The binder, an antibody Fv, covers a mixed face of bacterial ferrous iron transport protein A: the N-terminus, strands bearing exposed aromatic rings, and an acidic patch formed by a loop and a neighbouring helix. Every structure here is computed, and every binding outcome is inferred from those models without measurement.

Target: MVLPLSHMNPGESARIVWIASDPGFKQHLNNLGVCPQEILTCIQNSPRHSMSAYHIRSLTIALRRESANEIFAEILSSRPN

Starting design: VH: EVQLQESGPSLVKPSQTLSLTCSVTGDSITSGFSSWIRKFPGNKLEYMGYIGRSGSTNYHPSLKSRISITRDTSKNQYYLQLNSVTTEDTATYYCARGQLEYWGQGTSVTVSS VL: DIVLTQSPATLSVTPGDSVSLSCRASQSVSELLHWYQQKSHESPRLLIKYATLLESGIPSRFSGSGSGTDFTLSINSVETEDFGMYFCQQFFSDVYTFGGGTKLEIK

Co-folded model of the target and the binder:
Amino acid sequence: MVLPLSHMNPGESARIVWIASDPGFKQHLNNLGVCPQEILTCIQNSPRHSMSAYHIRSLTIALRRESANEIFAEILSSRPN
Amino acid sequence: EVQLQESGPSLVKPSQTLSLTCSVTGDSITSGFSSWIRKFPGNKLEYMGYIGRSGSTNYHPSLKSRISITRDTSKNQYYLQLNSVTTEDTATYYCARGQLEYWGQGTSVTVSS
Amino acid sequence: DIVLTQSPATLSVTPGDSVSLSCRASQSVSELLHWYQQKSHESPRLLIKYATLLESGIPSRFSGSGSGTDFTLSINSVETEDFGMYFCQQFFSDVYTFGGGTKLEIK
Repeated sequence: MVLPLSHMNPGESARIVWIASDPGFKQHLNNLGVCPQEILTCIQNSPRHSMSAYHIRSLTIALRRESANEIFAEILSSRPN
Repeated sequence: EVQLQESGPSLVKPSQTLSLTCSVTGDSITSGFSSWIRKFPGNKLEYMGYIGRSGSTNYHPSLKSRISITRDTSKNQYYLQLNSVTTEDTATYYCARGQLEYWGQGTSVTVSS
Repeated sequence: DIVLTQSPATLSVTPGDSVSLSCRASQSVSELLHWYQQKSHESPRLLIKYATLLESGIPSRFSGSGSGTDFTLSINSVETEDFGMYFCQQFFSDVYTFGGGTKLEIK
């Protein structure tokens, strides 16, 4: 199942399939190593879901919901505790 | 509630520039994509392009030499300019926001002598 | 450009029938495909996001399925307000494209 990052729950991992962000922001994400085929894990969603933290490679990044809505990934782990 | 309203001329002469405005209320145009789509006679839809959150643009390759999408964040408006129009540019033009959840009413534009 | 081919071009049904509308992509678009409805004299209305996710406020009789190149919009028990045009749209590439549409009309 492919969904935007903003739909991820903490503890879920996903493989990035496509980044539909505008060219300027897509370049910014690429510079951070946020690219198709990379795997990330959702660490935390803010109480209002306006921000989310993700672990990718050895980095932790924070994305606003608007940005997370534009990055699409295949969920690899959907097992909550 | 997010609302979009297109405005501009309904008739444009060949070789002129088509200029349209999309006025947005209920959301900031810097929070998502601001798109232009057109519907040709015969119900064919074409995604013309967008201006994104960063202010960078992405245009349909067939239009990239003639199209410009810009915005004025202080007015919460964004704009379409299409240069050197021909009768083949006759269409209903829509503005749309985000992942196309919100659409304007559409404005009919005829390109004719 | 990724071409989206919708079939049938026209589908004539009686209210209460269940129907399926097809959208086929010329190459894989993963699940990055939306479905829209456009009634006469109205703007397009988003129905289904990401191939399968029902948009908020859309009746549950609408559903979407498929991935890759073959996608289906299903309407379980068509109502009179459902007649009109249906379009698919992909956003897997830098050049977004729409299908040619399916007209759903009363038999």

Numbering runs sequentially along each chain, without antibody conventions. Binder residues are marked heavy-chain or light-chain; unmarked residues belong to the target.

## Candidate 1: heavy-chain F33Y

Heavy-chain Phe33, in CDR-H1, rests against Ala20, Ser21, Asp22 and Glu70, and F33Y adds a hydroxyl. Scoring F33Y suggests poorer predicted binding than the starting design, which remains the running best. The tyrosine hydrogen-bonds to the backbone of Ala20 and Ser21 but stops packing on Ala20 and Asp22, apparently a poor trade.

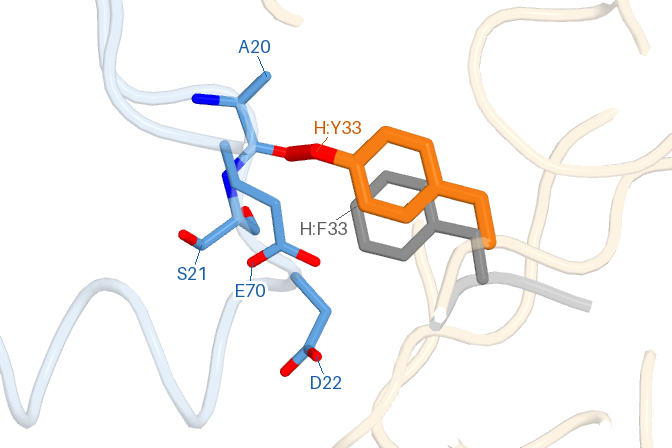
Heavy-chain F33Y beside Ala20, Ser21, Asp22 and Glu70, with the old side chain gray, the new one orange and target residues blue. In every panel, a dashed line is a polar contact in that particular model; the discussion ignores those that don't recur across predictions.

## Candidate 2: heavy-chain F33R, light-chain L32M/F91L

Alongside heavy-chain Phe33, this replaces light-chain Leu32, which lies against Trp18 and Phe72, and light-chain Phe91, which meets Phe72 and bonds through its backbone to Trp18. The predicted affinity trails that of the running best by far. No reliable pose emerges, and the loss cannot be assigned to any one change.

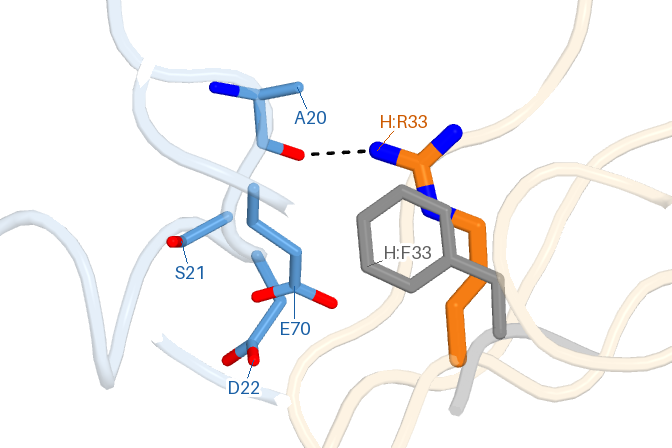
Heavy-chain F33R with Ala20, Ser21, Asp22 and Glu70.

## Candidate 3: light-chain D94S

Light-chain Asp94, in CDR-L3, forms a salt bridge with Lys26. With D94S, the modelled association is strongly disfavored relative to the running best. The binder cannot be placed confidently; neutral serine cannot supply the charge pairing, which may have helped orient it.

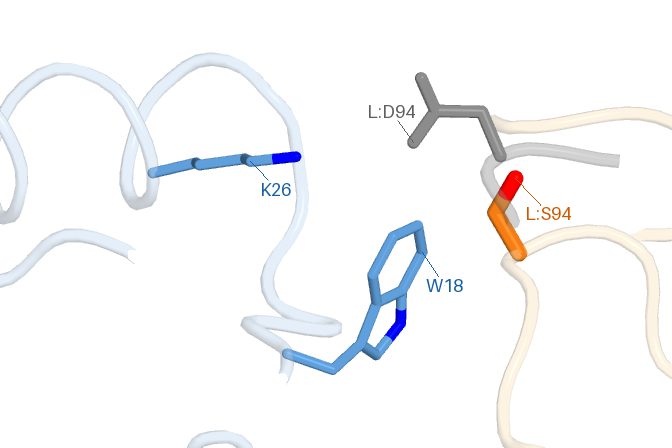
Light-chain D94S with Trp18 and Lys26.

## Candidate 4: heavy-chain F33K

F33K replaces the ring between Ala20, Asp22 and Glu70 with a flexible, positive side chain. Of the two designs, the better predicted binder is the variant, which becomes the running best. Lysine gives up the ring's packing and hydrogen-bonds to the Ala20 backbone. Tyrosine did that too, so the advantage more likely comes from a slender cation near acidic residues, although no salt bridge appears.

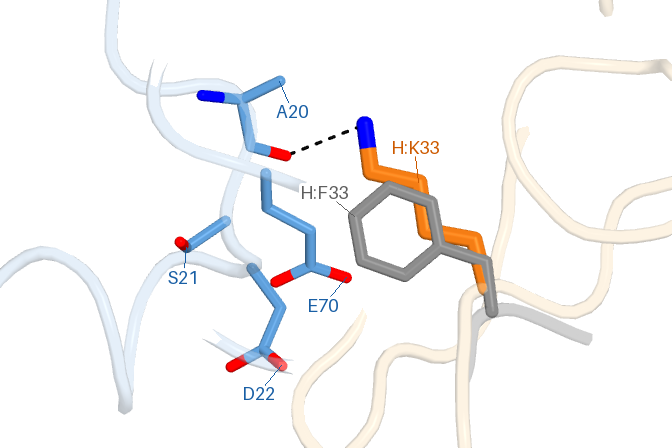
Heavy-chain F33K with Ala20, Ser21, Asp22 and Glu70.

## Candidate 5: heavy-chain G52R/T57V, light-chain L53R

Heavy-chain Gly52 and Thr57, in CDR-H2, only graze Asp22 and Pro23 respectively, while light-chain Leu53 brushes Leu3. Scoring this combination suggests much poorer predicted binding. The pose becomes uncertain. Arginine in place of glycine could crowd the Asp22 loop, but that change is not isolated.

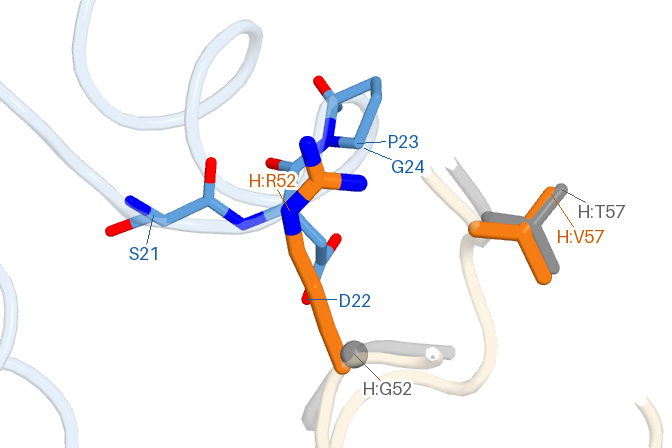
Heavy-chain G52R/T57V laid onto the earlier design's pose, with Ser21, Asp22, Pro23 and Gly24.

## Candidate 6: heavy-chain S54K/S56Y, light-chain F91V

Both heavy-chain serines hydrogen-bond to Asp22, and heavy-chain Ser56 also bonds to the Gly24 backbone. Light-chain Phe91 contacts Trp18 and Phe72. The computed affinity falls far short of the running best's, and no dependable pose results. Losing the small hydroxyl side chains around Asp22 could be responsible, as could losing the ring against Phe72.

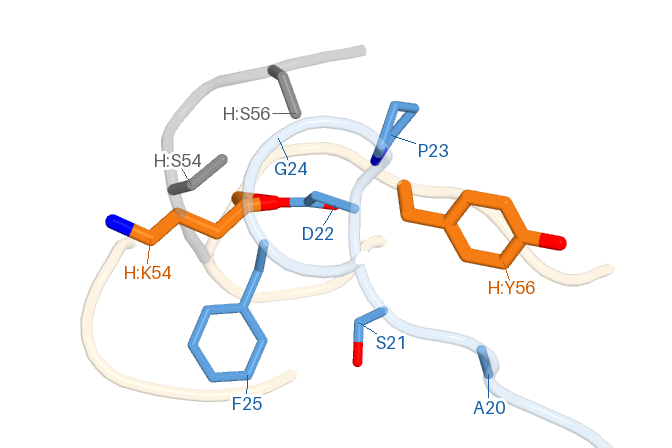
Heavy-chain S54K/S56Y with the target segment from Ala20 to Phe25.

## Candidate 7: heavy-chain S54P, light-chain L53G/F92D

Heavy-chain Ser54 holds Asp22 through both backbone and side chain. Light-chain Leu53 skims Leu3, and light-chain Phe92 lies on Val17 and Trp18. For this binder, predicted association is heavily disfavored, with no settled pose. Proline lacks an amide hydrogen to offer Asp22, and aspartate suits a hydrophobic patch poorly; either might contribute.

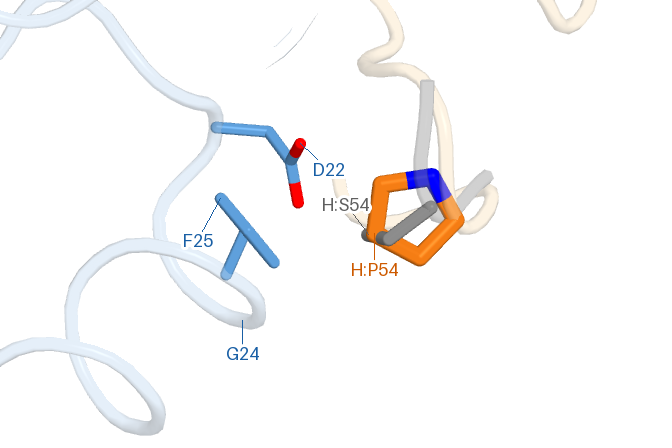
Heavy-chain S54P with Asp22, Gly24 and Phe25.

## Candidate 8: heavy-chain S31H/G32H, light-chain D94F

Heavy-chain Ser31 and Gly32 sit at the margins of Glu66 and Glu70, and light-chain Asp94 pairs with Lys26. Of the two designs, the running best is predicted to bind far better. Heavy-chain His31 packs against Glu66, which heavy-chain His32 only grazes, and light-chain Phe94 finds no stable partner. Light-chain Phe92 trades its Trp18 packing for a backbone hydrogen bond. The lost salt bridge is a reasonable suspect, given D94S.

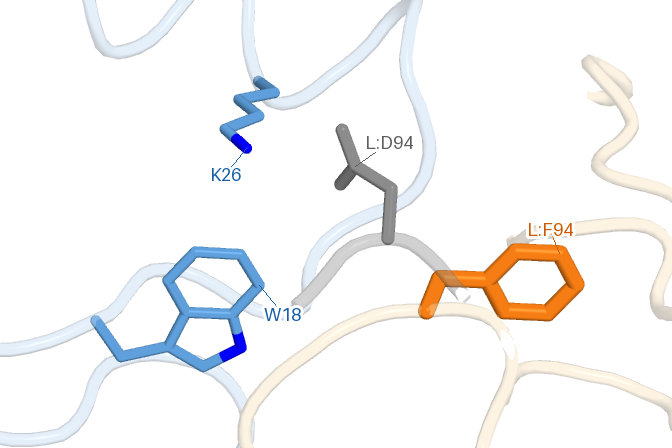
Light-chain D94F with Trp18 and Lys26.

## Candidate 9: heavy-chain S56T, light-chain Y50F/S93D

Heavy-chain Ser56 bonds to Asp22 and Gly24, light-chain Tyr50 in CDR-L2 covers Pro4 and Phe72, and light-chain Ser93 lightly contacts Trp18. Scoring these changes suggests far weaker predicted binding. S56T and Y50F look conservative, while S93D adds negative charge beside an aromatic ring, but without a trustworthy pose the cause stays open.

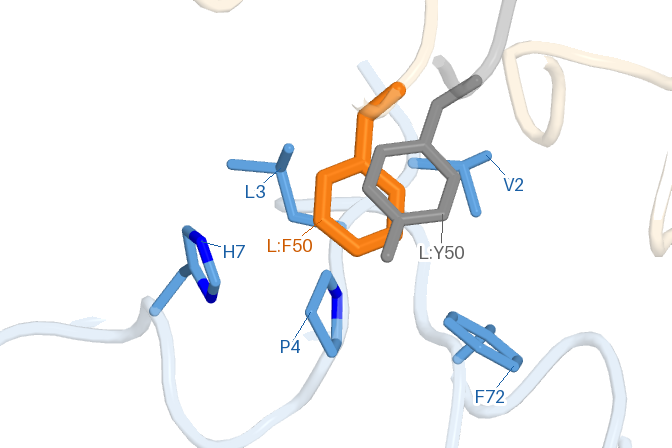
Light-chain Y50F with Val2, Leu3, Pro4, His7 and Phe72.

## Candidate 10: heavy-chain S54K, light-chain Y50M/Y96L

Here heavy-chain Ser54 starts on Asp22, light-chain Tyr50 on Pro4 and Phe72, and light-chain Tyr96 at the edge of Ala20. The predicted affinity trails that of the running best. Light-chain Met50 preserves the tyrosine's contacts, while light-chain Leu96 makes none consistently. Heavy-chain Lys54 leaves Asp22 for Phe25, and neighbouring hydrogen bonds to Asp22 and Gly24 disappear. A loosened CDR-H2 grip may explain the loss.

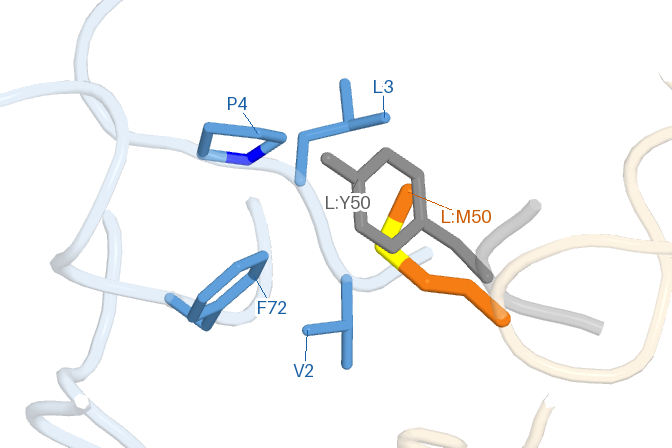
Light-chain Y50M with Val2, Leu3, Pro4 and Phe72.

## Candidate 11: heavy-chain G52H

G52H puts an imidazole where heavy-chain Gly52 only brushes Asp22. Modelled association is disfavored relative to the running best. The histidine hydrogen-bonds to Asp22 and Glu70, but heavy-chain Arg53 and Ser54 lose their backbone bonds to Asp22, and heavy-chain Tyr50 loses its packing there. Glycine probably leaves room for the loop's backbone to approach the carboxylate.

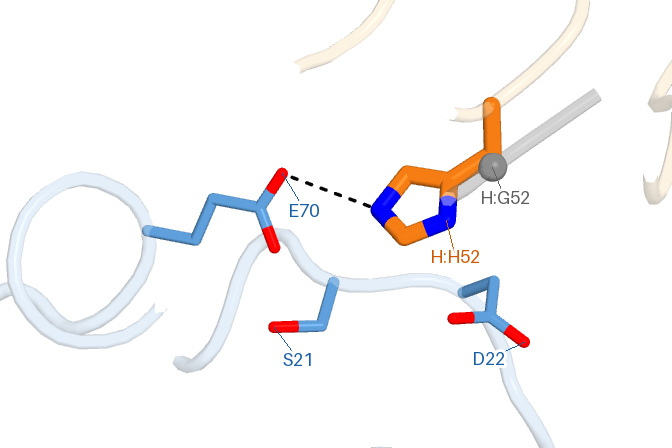
Heavy-chain G52H with Ser21, Asp22 and Glu70.

## Candidate 12: heavy-chain S54Q

S54Q lengthens the heavy-chain serine that bonds to Asp22 while keeping it polar. Of the two designs, the running best is the better predicted binder. Like lysine, glutamine packs on Phe25 and abandons Asp22, and heavy-chain Ser56 loses its bond to Gly24. Reaching Phe25 apparently does not repay those hydrogen bonds.

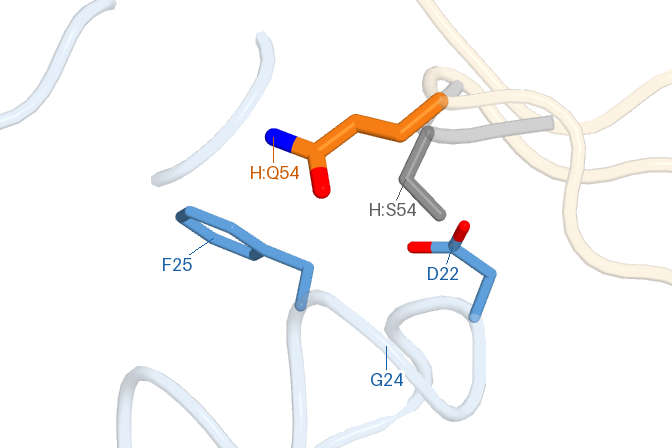
Heavy-chain S54Q with Asp22, Gly24 and Phe25.

## Candidate 13: light-chain S93T

S93T adds a methyl to light-chain Ser93, at the fringe of Trp18. Scoring it suggests much poorer predicted binding. Threonine remains just as peripheral, while light-chain Phe92 stops packing on Trp18. Branching near the backbone may disturb CDR-L3, though the contacts hardly explain so large a drop.

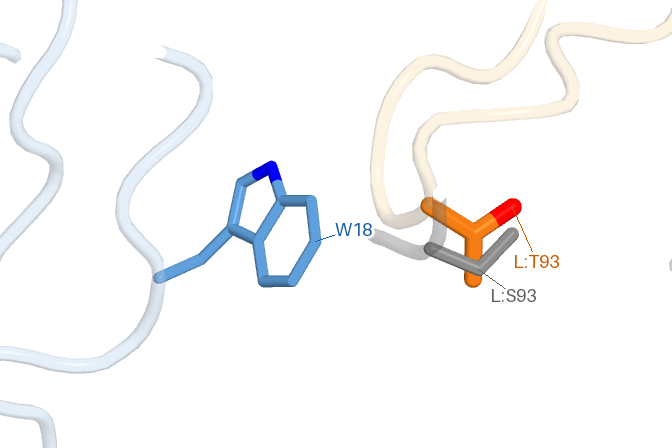
Light-chain S93T with Trp18.

## Candidate 14: light-chain Y50D

Y50D swaps the light-chain ring covering Pro4 and Phe72 for a short carboxylate. The computed affinity lags far behind the running best's, and no convincing pose is found. Methionine could maintain these contacts, so this spot probably wants nonpolar bulk and penalizes a buried charge.

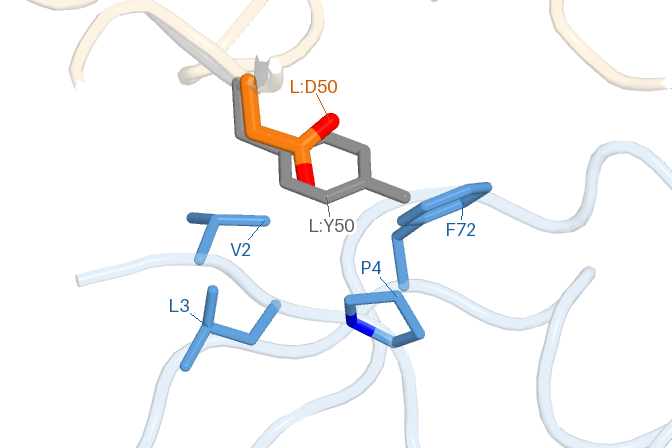
Light-chain Y50D laid onto the earlier design's pose, with Val2, Leu3, Pro4 and Phe72.

## Candidate 15: heavy-chain S54Y/Q99W, light-chain S30V

Heavy-chain Ser54 bonds to Asp22, heavy-chain Gln99 in CDR-H3 rests on Phe72, and light-chain Ser30 in CDR-L1 skims Val2 and Val17. For this binder, predicted association is favored over the running best, and all three changes carry forward.

Heavy-chain Tyr54 packs on Asp22 and Phe25 and, unlike lysine or glutamine, keeps the backbone bond to Asp22; heavy-chain Gly55 adds its own. Heavy-chain Trp99 spans Ala20, Glu70 and Phe72 and hydrogen-bonds to the Asn69 backbone, while light-chain Val30 settles against Val2. Broader packing plausibly outweighs losses such as the Gly24 bond, but this candidate cannot apportion the credit.

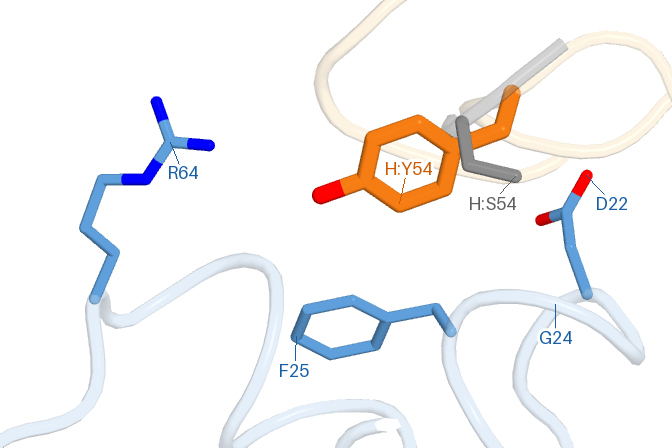
Heavy-chain S54Y with Asp22, Gly24, Phe25 and Arg64.

## Candidate 16: heavy-chain Y54S

Y54S restores serine in place of the heavy-chain ring on Asp22 and Phe25, leaving the other changes intact. Of the two designs, the better predicted binder is the running best. Serine regains its side-chain bond to Asp22 and touches Gly24 and Phe25, but heavy-chain Gly55 and Ser56 lose their backbone bonds to Asp22. Tyrosine therefore contributes in this background, perhaps by holding the loop around the carboxylate.

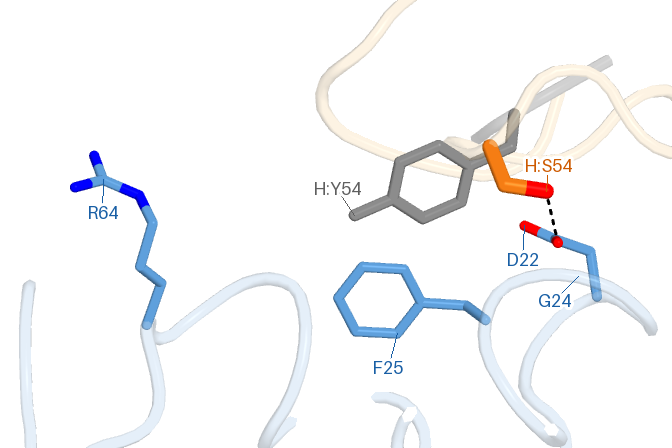
Heavy-chain Y54S with Asp22, Gly24, Phe25 and Arg64.

## Candidate 17: light-chain S93R

S93R puts a long, positive side chain where light-chain Ser93 grazes Trp18. Scoring it suggests better predicted binding, making this the running best. Arginine packs on Trp18, as heavy-chain Trp99 now does too, although heavy-chain Arg53 loses its salt bridge to Glu70. Unlike threonine, arginine is unbranched near the backbone and can reach across the indole, possibly making a cation–π interaction.

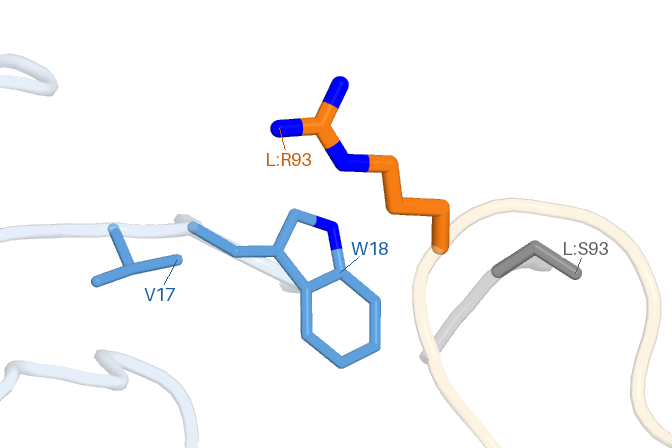
Light-chain S93R with Val17 and Trp18.

## The resulting design

The overall best carries heavy-chain F33K/S54Y/Q99W and light-chain S30V/S93R. It has a confidently modelled interface and is predicted to bind far better than the start.

Final design: VH: EVQLQESGPSLVKPSQTLSLTCSVTGDSITSGKSSWIRKFPGNKLEYMGYIGRYGSTNYHPSLKSRISITRDTSKNQYYLQLNSVTTEDTATYYCARGWLEYWGQGTSVTVSS VL: DIVLTQSPATLSVTPGDSVSLSCRASQSVVELLHWYQQKSHESPRLLIKYATLLESGIPSRFSGSGSGTDFTLSINSVETEDFGMYFCQQFFRDVYTFGGGTKLEIK

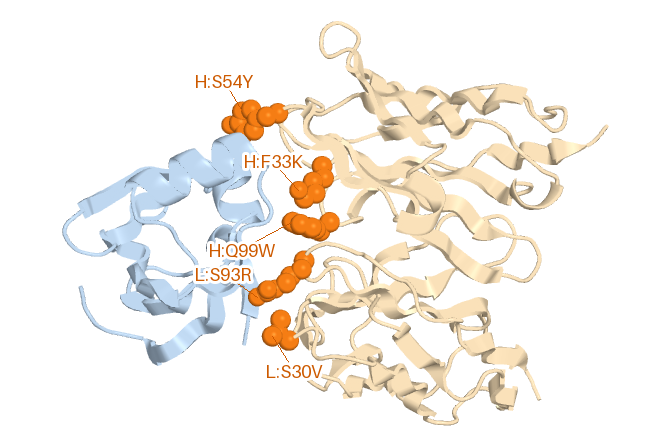
The whole final complex, with the target pale blue, the binder pale orange and side chains that differ from the start as orange spheres.

## What this target wants

On the acidic side, the predictions favor a CDR-H2 backbone wrapped around Asp22, with heavy-chain Gly52 leaving room, Tyr54 packing on Phe25 and Ser56 offering a hydroxyl. Heavy-chain Arg53 lies against Glu66 and Glu70 and bonds to Ser67, and lysine is preferred to phenylalanine or tyrosine at heavy-chain 33.

Around Trp18 and Phe72, they favor broad packing from heavy-chain Trp99 and light-chain Leu32, Phe91, Phe92 and Arg93. The N-terminal stretch is met by nonpolar bulk at light-chain 30 and 50. Of these, heavy-chain Trp99 and light-chain Leu32, Phe91, Phe92 and Val30 are supported by their contacts but never tested alone. Light-chain Asp94 is worth keeping, although its Lys26 salt bridge is not among the final model's contacts.

The predictions argue against bulk at heavy-chain 52, long flexible polar residues at heavy-chain 54, aspartate at light-chain 50 and threonine at light-chain 93. They also disfavor new side-chain contacts that cost the backbone its hold on Asp22.